Side-chain changes in a minibinder against a DUF402 protein

The starting design is an 87-residue minibinder that lays its beta sheet across a helix of the target, a DUF402 domain-containing protein from Micromonosporaceae, while its loops reach toward a nearby basic patch. All structures and outcomes here are computed, and none has been tested in the laboratory.

Target sequence: MNVEMRFTKWGGRRHWVYRLERLGEDEHGQWFGGRSGTVMRRGEDPPVVQPHDFVTLVPATGSWIAWFNAAGADTPIAVYIDVTTRPRVDDEAIHAVDLDLDVIRLWDGEVRVLDEDEFADHQVLYGYPPEVIEQARATTDELVTRLTAGVQPFETAARQRLAGFATG

Starting binder sequence: EPTYLGRERLEDEDGQYYRIEIDDERALMLWRDEEDDVVALVLGERAGRGYAPTVLARFPVPRERFDEVEEEALALADAVADALAAE

Computed backbone of the complex, before any changes:
């Protein structure tokens, strides 16, 4: 069962689009998987091919989408979280507006926030409402706390989904 | 010689734009909004933990003329930023 991840930027502007497999739902939210070879497209930009398996969580609550790389992936990033509007999932697609900020955790456990300068500029260029800015920052702060503390779903729940996806 | 702090051309995942730093609290931005086929001039002012926008101008442009209109709009943006910095 395939679904399309459909990211946009504020105002419906084009962003990354790619296909995922549905993996199921639990108390954390809806899980999806991408195989090595997943092609990510953004408008007329050159496509990007993912070289490793990954799983994605669309959370039951919260305004973010998490990406978990398989162990042994040739990247320093273990967890990549896009701060977004509240995601919406229907039969065909996952819809979310990317709000620039990303929270990552490296394999060594270091947590970083990315793209704060772009977030600041896009507040001006795209005209983010104040409540969107406030929610994006609150979500970012919460994610940094949770990733640093090593709480679910960013631990065994994600690893179990990755392990199940790798065998199936 | 300009009175604003600096100007740079930037590129992010969504395209290119110019940011002209007027002072510590304000930046003037010029960008190509291809969704609406405009070149837009927007003033950003620090407000709390973010920035509040004020659209100063929008120049409707056929896509084949974006570069030409953007170049002319950049000259205007420089003059506006310089005037604002001098106040």

The target helix presents Asp121, Val124, Leu125 and Tyr126, and the basic patch includes the target's Lys9, Arg13, Arg14 and Arg42. Each variant makes one change to the incumbent, the best design so far, and is compared with it.

What happens on changing binder Tyr17 to Asn, given that the tyrosine hydrogen-bonds to target Asp121 and rests against it and Leu125? The change is predicted to diminish binding sharply, and the start remains the incumbent. No reliable bound arrangement emerges. Asparagine is probably too short to replace the ring's packing or reach Asp121.

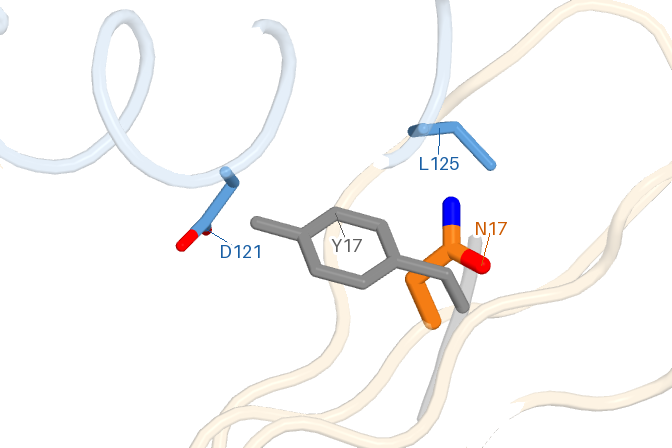
Binder Tyr17 (gray) to Asn (orange), with target Asp121 and Leu125 in blue. In every panel, a dashed line is a polar contact in that particular model; the text follows the consensus of the predictions, so the two can differ.

Binder Pro53, in a strand, lies against target Val124 and Gly127. How does Pro53 to Ser fare? This variant is more likely to bind, by the model, and becomes the incumbent. Serine still touches Val124 and adds a hydrogen bond to its backbone. A small residue free of proline's rigid ring may let the strand settle better against the helix.

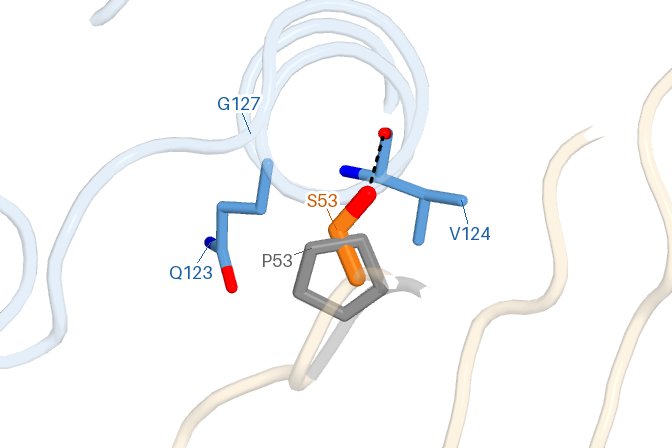
Binder Pro53 to Ser, beside target Gln123, Val124 and Gly127.

Does binder Arg49 to Gln matter, where the loop arginine makes a backbone hydrogen bond with target Arg137? Predicted binding is about the same, so Arg49 stays. Glutamine keeps that bond, which suggests that it does not depend on this side chain.

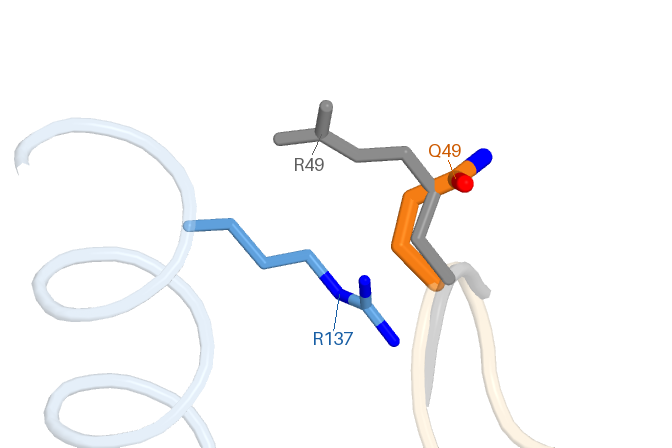
Binder Arg49 to Gln, next to target Arg137.

Binder Ser53 touches target Val124 and hydrogen-bonds to its backbone. What does Ser53 to Thr do? By the model, the variant is far less likely to bind, and serine is retained. Threonine touches Val124 but loses the hydrogen bond. Its extra methyl group may crowd a spot where the two chains run close together.

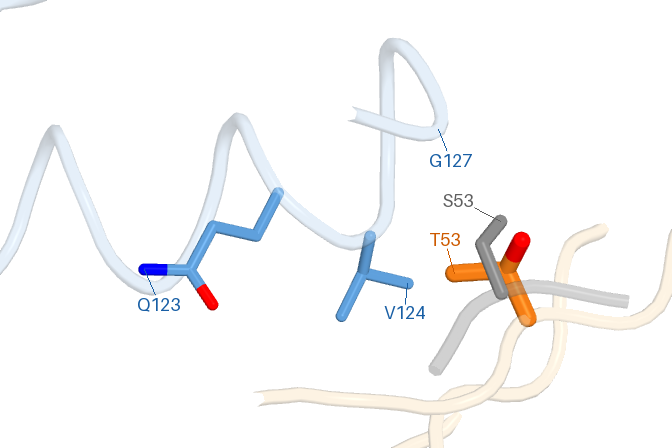
Binder Ser53 to Thr, with target Gln123, Val124 and Gly127.

What about binder Asp36 to Gln, at a loop position with no lasting target contact? The change leaves predicted binding essentially level and is not adopted. Glutamine finds no steady partner either, so this charge seems to matter little in the present design.

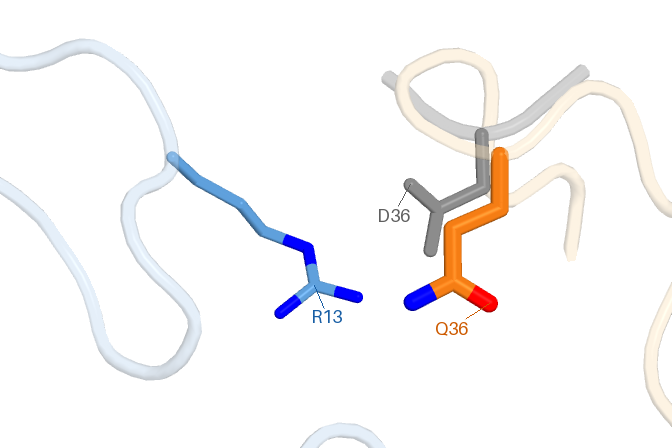
Binder Asp36 to Gln, shown with target Arg13.

Binder Glu13 lies against target Arg42, making a salt bridge and a backbone hydrogen bond, but also sits near the target's acidic Glu118. What follows from Glu13 to Arg? The change is predicted to diminish binding greatly, so glutamate stays. The model cannot place this variant with confidence. A positive side chain is plausibly repelled by the basic patch, outweighing any relief near Glu118.

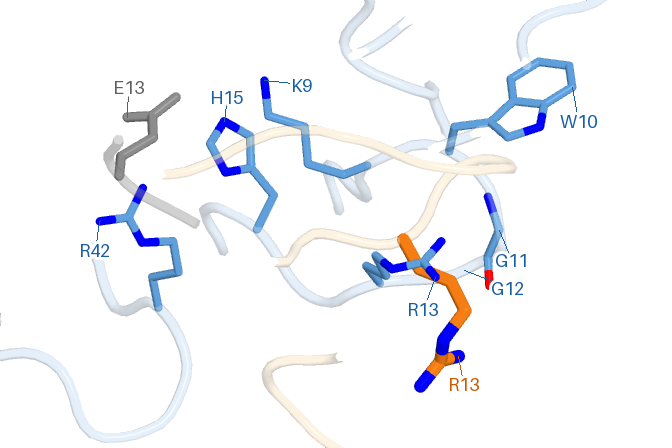
Binder Glu13 to Arg, overlaid on the earlier design's pose, near target Lys9, Arg13, His15 and Arg42.

How does binder Tyr17 to Arg turn out, replacing the residue that hydrogen-bonds to target Asp121 and covers it and Leu125? The variant is less likely to bind, by the model, and is set aside. Arginine forms a salt bridge with Asp121 but gives up the packing, and binder Asp12 loses its hydrogen bond to target His122. Together with the asparagine result, this suggests that a polar group alone cannot stand in for the aromatic ring.

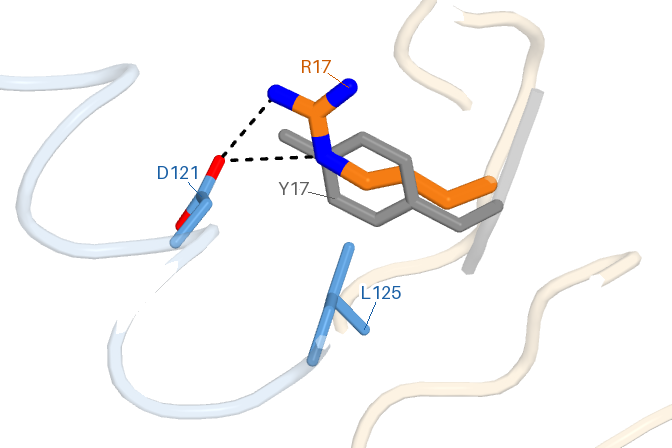
Binder Tyr17 to Arg, facing target Asp121 and Leu125.

Binder Leu43, in a strand, only grazes target Val124. What is the effect of Leu43 to Glu? By the model, binding becomes far less likely, and leucine is kept. The variant has no dependable placement, and the old target contact does not explain why. Leucine may support the binder's own core, where a charge would be costly.

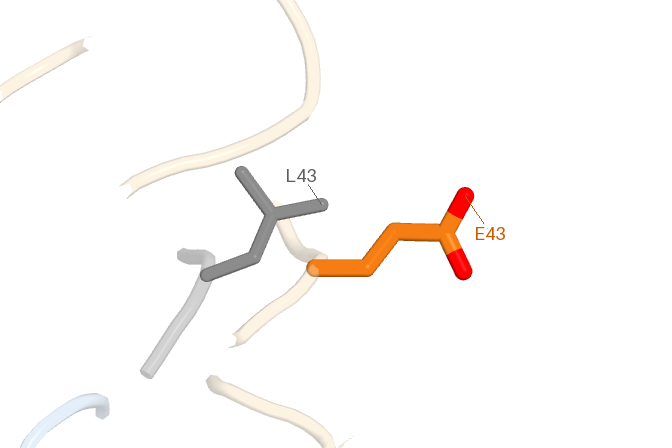
Binder Leu43 to Glu, overlaid on the earlier design's pose, with no target residue near enough to draw.

Binder Met29 nestles against target Asp121, Val124 and Leu125. Does Met29 to Leu make a difference? Binding is predicted to hold about steady, and the incumbent keeps methionine. Leucine meets the same target residues, so either hydrophobic side chain seems able to fill this space.

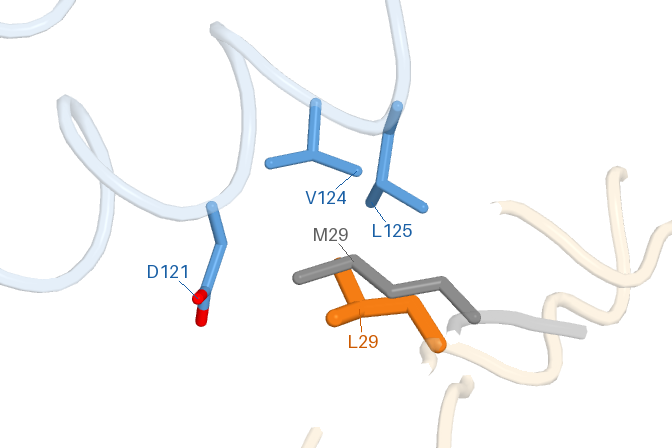
Binder Met29 to Leu, against target Asp121, Val124 and Leu125.

What comes of binder Trp31 to Ile, where tryptophan contacts target Arg13, Leu125 and Tyr126? This change is predicted to diminish binding severely and is dropped. Isoleucine reaches only Leu125, and binder Glu13 loses its salt bridge and hydrogen bond with target Arg42. The broad indole ring probably spans the helix and the basic patch as a compact side chain cannot.

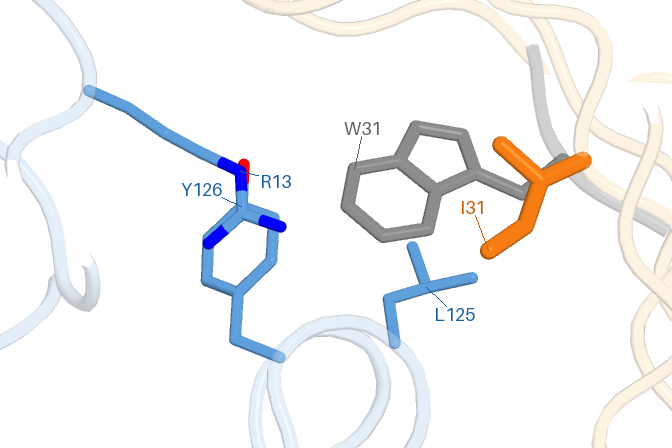
Binder Trp31 to Ile, among target Arg13, Leu125 and Tyr126.

Binder Asp12 hydrogen-bonds to target His122 and presses against the like-charged target Glu118. Where does Asp12 to Gln lead? The variant is about as likely to bind, by the model, so aspartate remains. Glutamine keeps the His122 bond while shedding both the repulsion and the packing at Glu118, effects that may be small or may cancel.

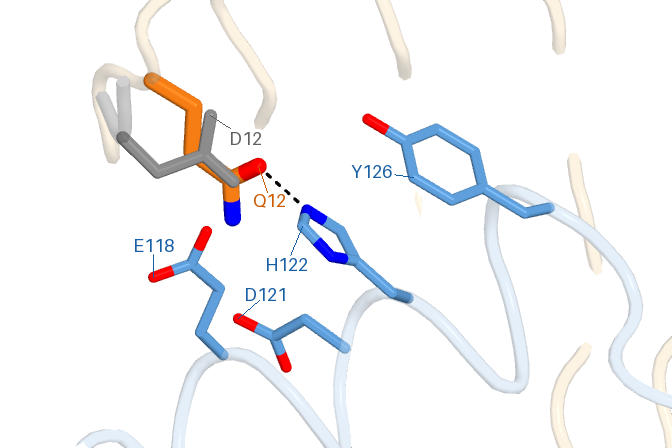
Binder Asp12 to Gln, with target Glu118, Asp121, His122 and Tyr126.

What happens with binder Ser53 to Gly, which removes the side chain that touches target Val124 and bonds to its backbone? Predicted binding scarcely moves, and serine stays. Glycine only brushes Val124 and lacks the hydrogen bond. Serine's advantage over proline and threonine therefore seems to lie more in its small size than in that bond.

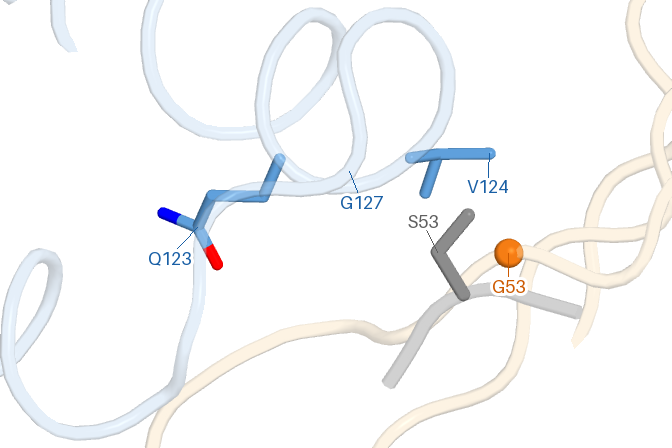
Binder Ser53 to Gly, near target Gln123, Val124 and Gly127.

Binder Glu35, in a loop, leans on target Arg13 and forms a salt bridge with target Arg14. How does Glu35 to Gln compare? The change is predicted to boost binding, and this variant becomes the incumbent. Glutamine stays against Arg13 and hydrogen-bonds to the backbone of Arg14. Binder Asp14 also gains a salt bridge with target Arg13 and packs against it and target Tyr126. Unlike a carboxylate, an amide can donate a hydrogen bond, which may help seat the loop.

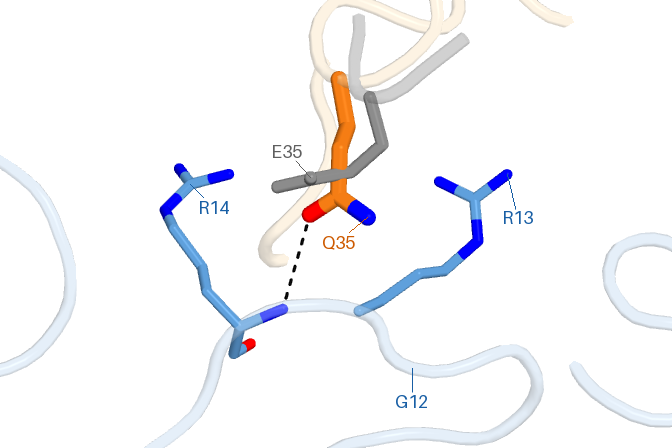
Binder Glu35 to Gln, alongside target Gly12, Arg13 and Arg14.

Does binder Leu10 to Ser shift anything, at a strand position that only skims target Asp121? The model finds binding about equally likely, and leucine is retained. Serine's contact with Asp121 is just as marginal, suggesting a tolerant position at the rim of the interface.

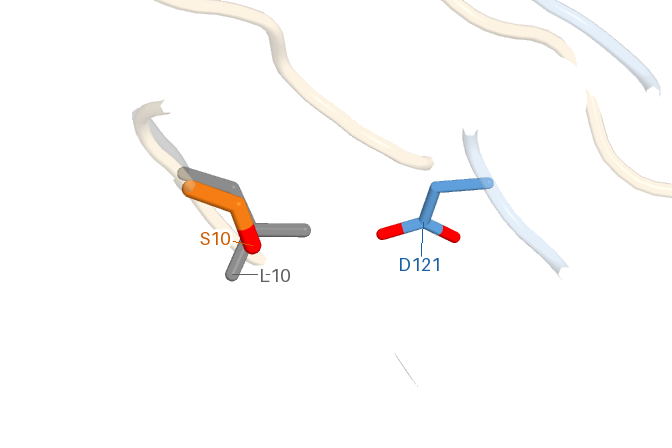
Binder Leu10 to Ser, near target Asp121.

Binder Ala27, in a strand, has no consistent contact with the target. What does Ala27 to Val bring? Predicted binding is largely unchanged, so alanine stays. Valine just reaches target Val124, and binder Asp12 takes over from binder Asp14 in hydrogen-bonding to target Tyr126. The added hydrophobic contact is probably too slight to count.

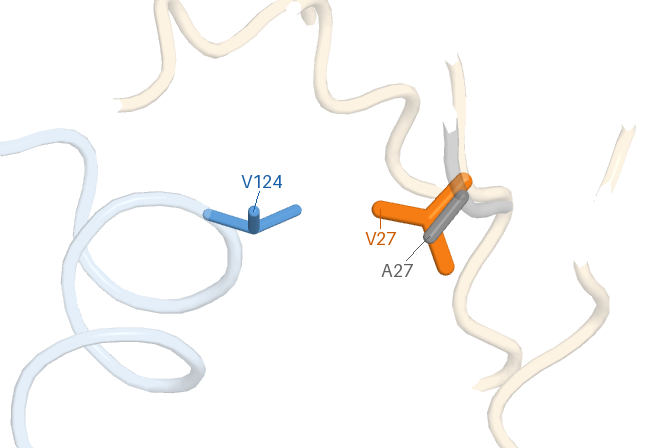
Binder Ala27 to Val, with target Val124.

With Gln35 now in the binder, its Ser53 still touches target Val124 and bonds to that residue's backbone. How does Ser53 to Thr fare in this setting? It is again predicted to diminish binding steeply, and the incumbent stands. This time no trustworthy bound arrangement appears. The repeat supports the inference that a beta-branched side chain fits poorly here.

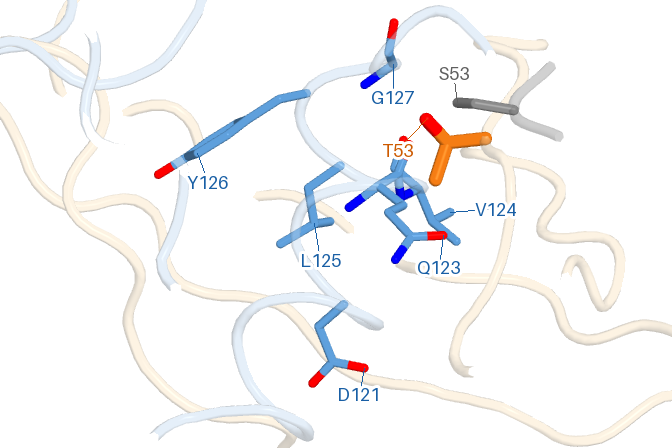
Binder Ser53 to Thr, overlaid on the earlier design's pose, with target residues including Gln123, Val124 and Gly127.

Binder Gln35 rests on target Arg13 and hydrogen-bonds to the backbone of target Arg14. What results from Gln35 to Asn? By the model, this variant is less likely to bind, so glutamine is kept. Asparagine still touches Arg13 but bonds to the backbone of target Gly11 instead. Binder Asp14 loses its salt bridge with target Arg13 and its packing there and on target Tyr126. The shorter amide may draw the loop into a less favorable position.

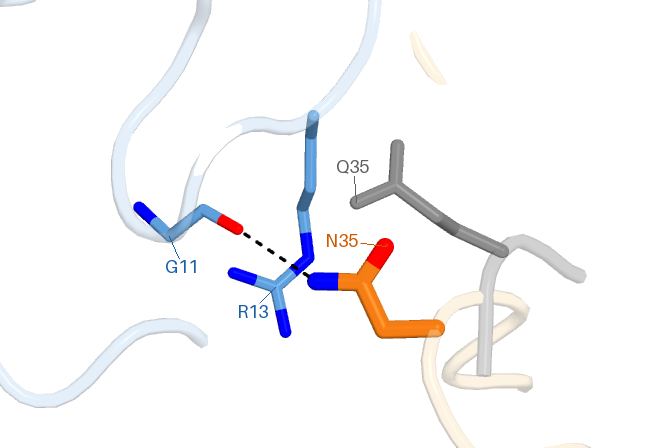
Binder Gln35 to Asn, with the old binder overlaid on the new pose, beside target Gly11 and Arg13.

The best design overall carries Pro53 to Ser and Glu35 to Gln. By the model, it is far more likely to bind than the start, and its interface is predicted with confidence.

Final binder sequence: EPTYLGRERLEDEDGQYYRIEIDDERALMLWRDEQDDVVALVLGERAGRGYASTVLARFPVPRERFDEVEEEALALADAVADALAAE

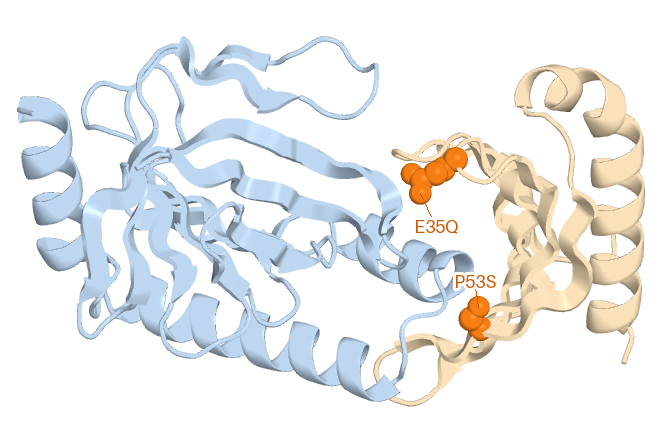
The whole final complex, with the target pale blue, the binder pale orange and the side chains that differ from the start as orange spheres.

Against this target, the predictions favor a binder that covers the helix around Val124 and Leu125 with aromatic and hydrophobic side chains. On the binder, that means Tyr17, which also hydrogen-bonds to target Asp121, Trp31, which extends to target Arg13, and methionine or leucine at position 29. Binder position 53 does best when small, as serine or glycine. Facing the basic patch, the predictions favor glutamate at binder position 13 and glutamine at 35, whose amide reaches the backbone of target Arg14. Binder Asp14, Arg19 and Asp33 supply modelled salt bridges, and its Val42 and Tyr51 add packing, though no variant tests them.

The predictions argue against proline or threonine at binder position 53, losing the rings at 17 or 31, a positive charge at 13, a shorter amide at 35, and an acid in place of Leu43, even though that residue hardly meets the target. Binder positions 10, 12, 27, 36 and 49 accept the changes tried, with no clear predicted gain.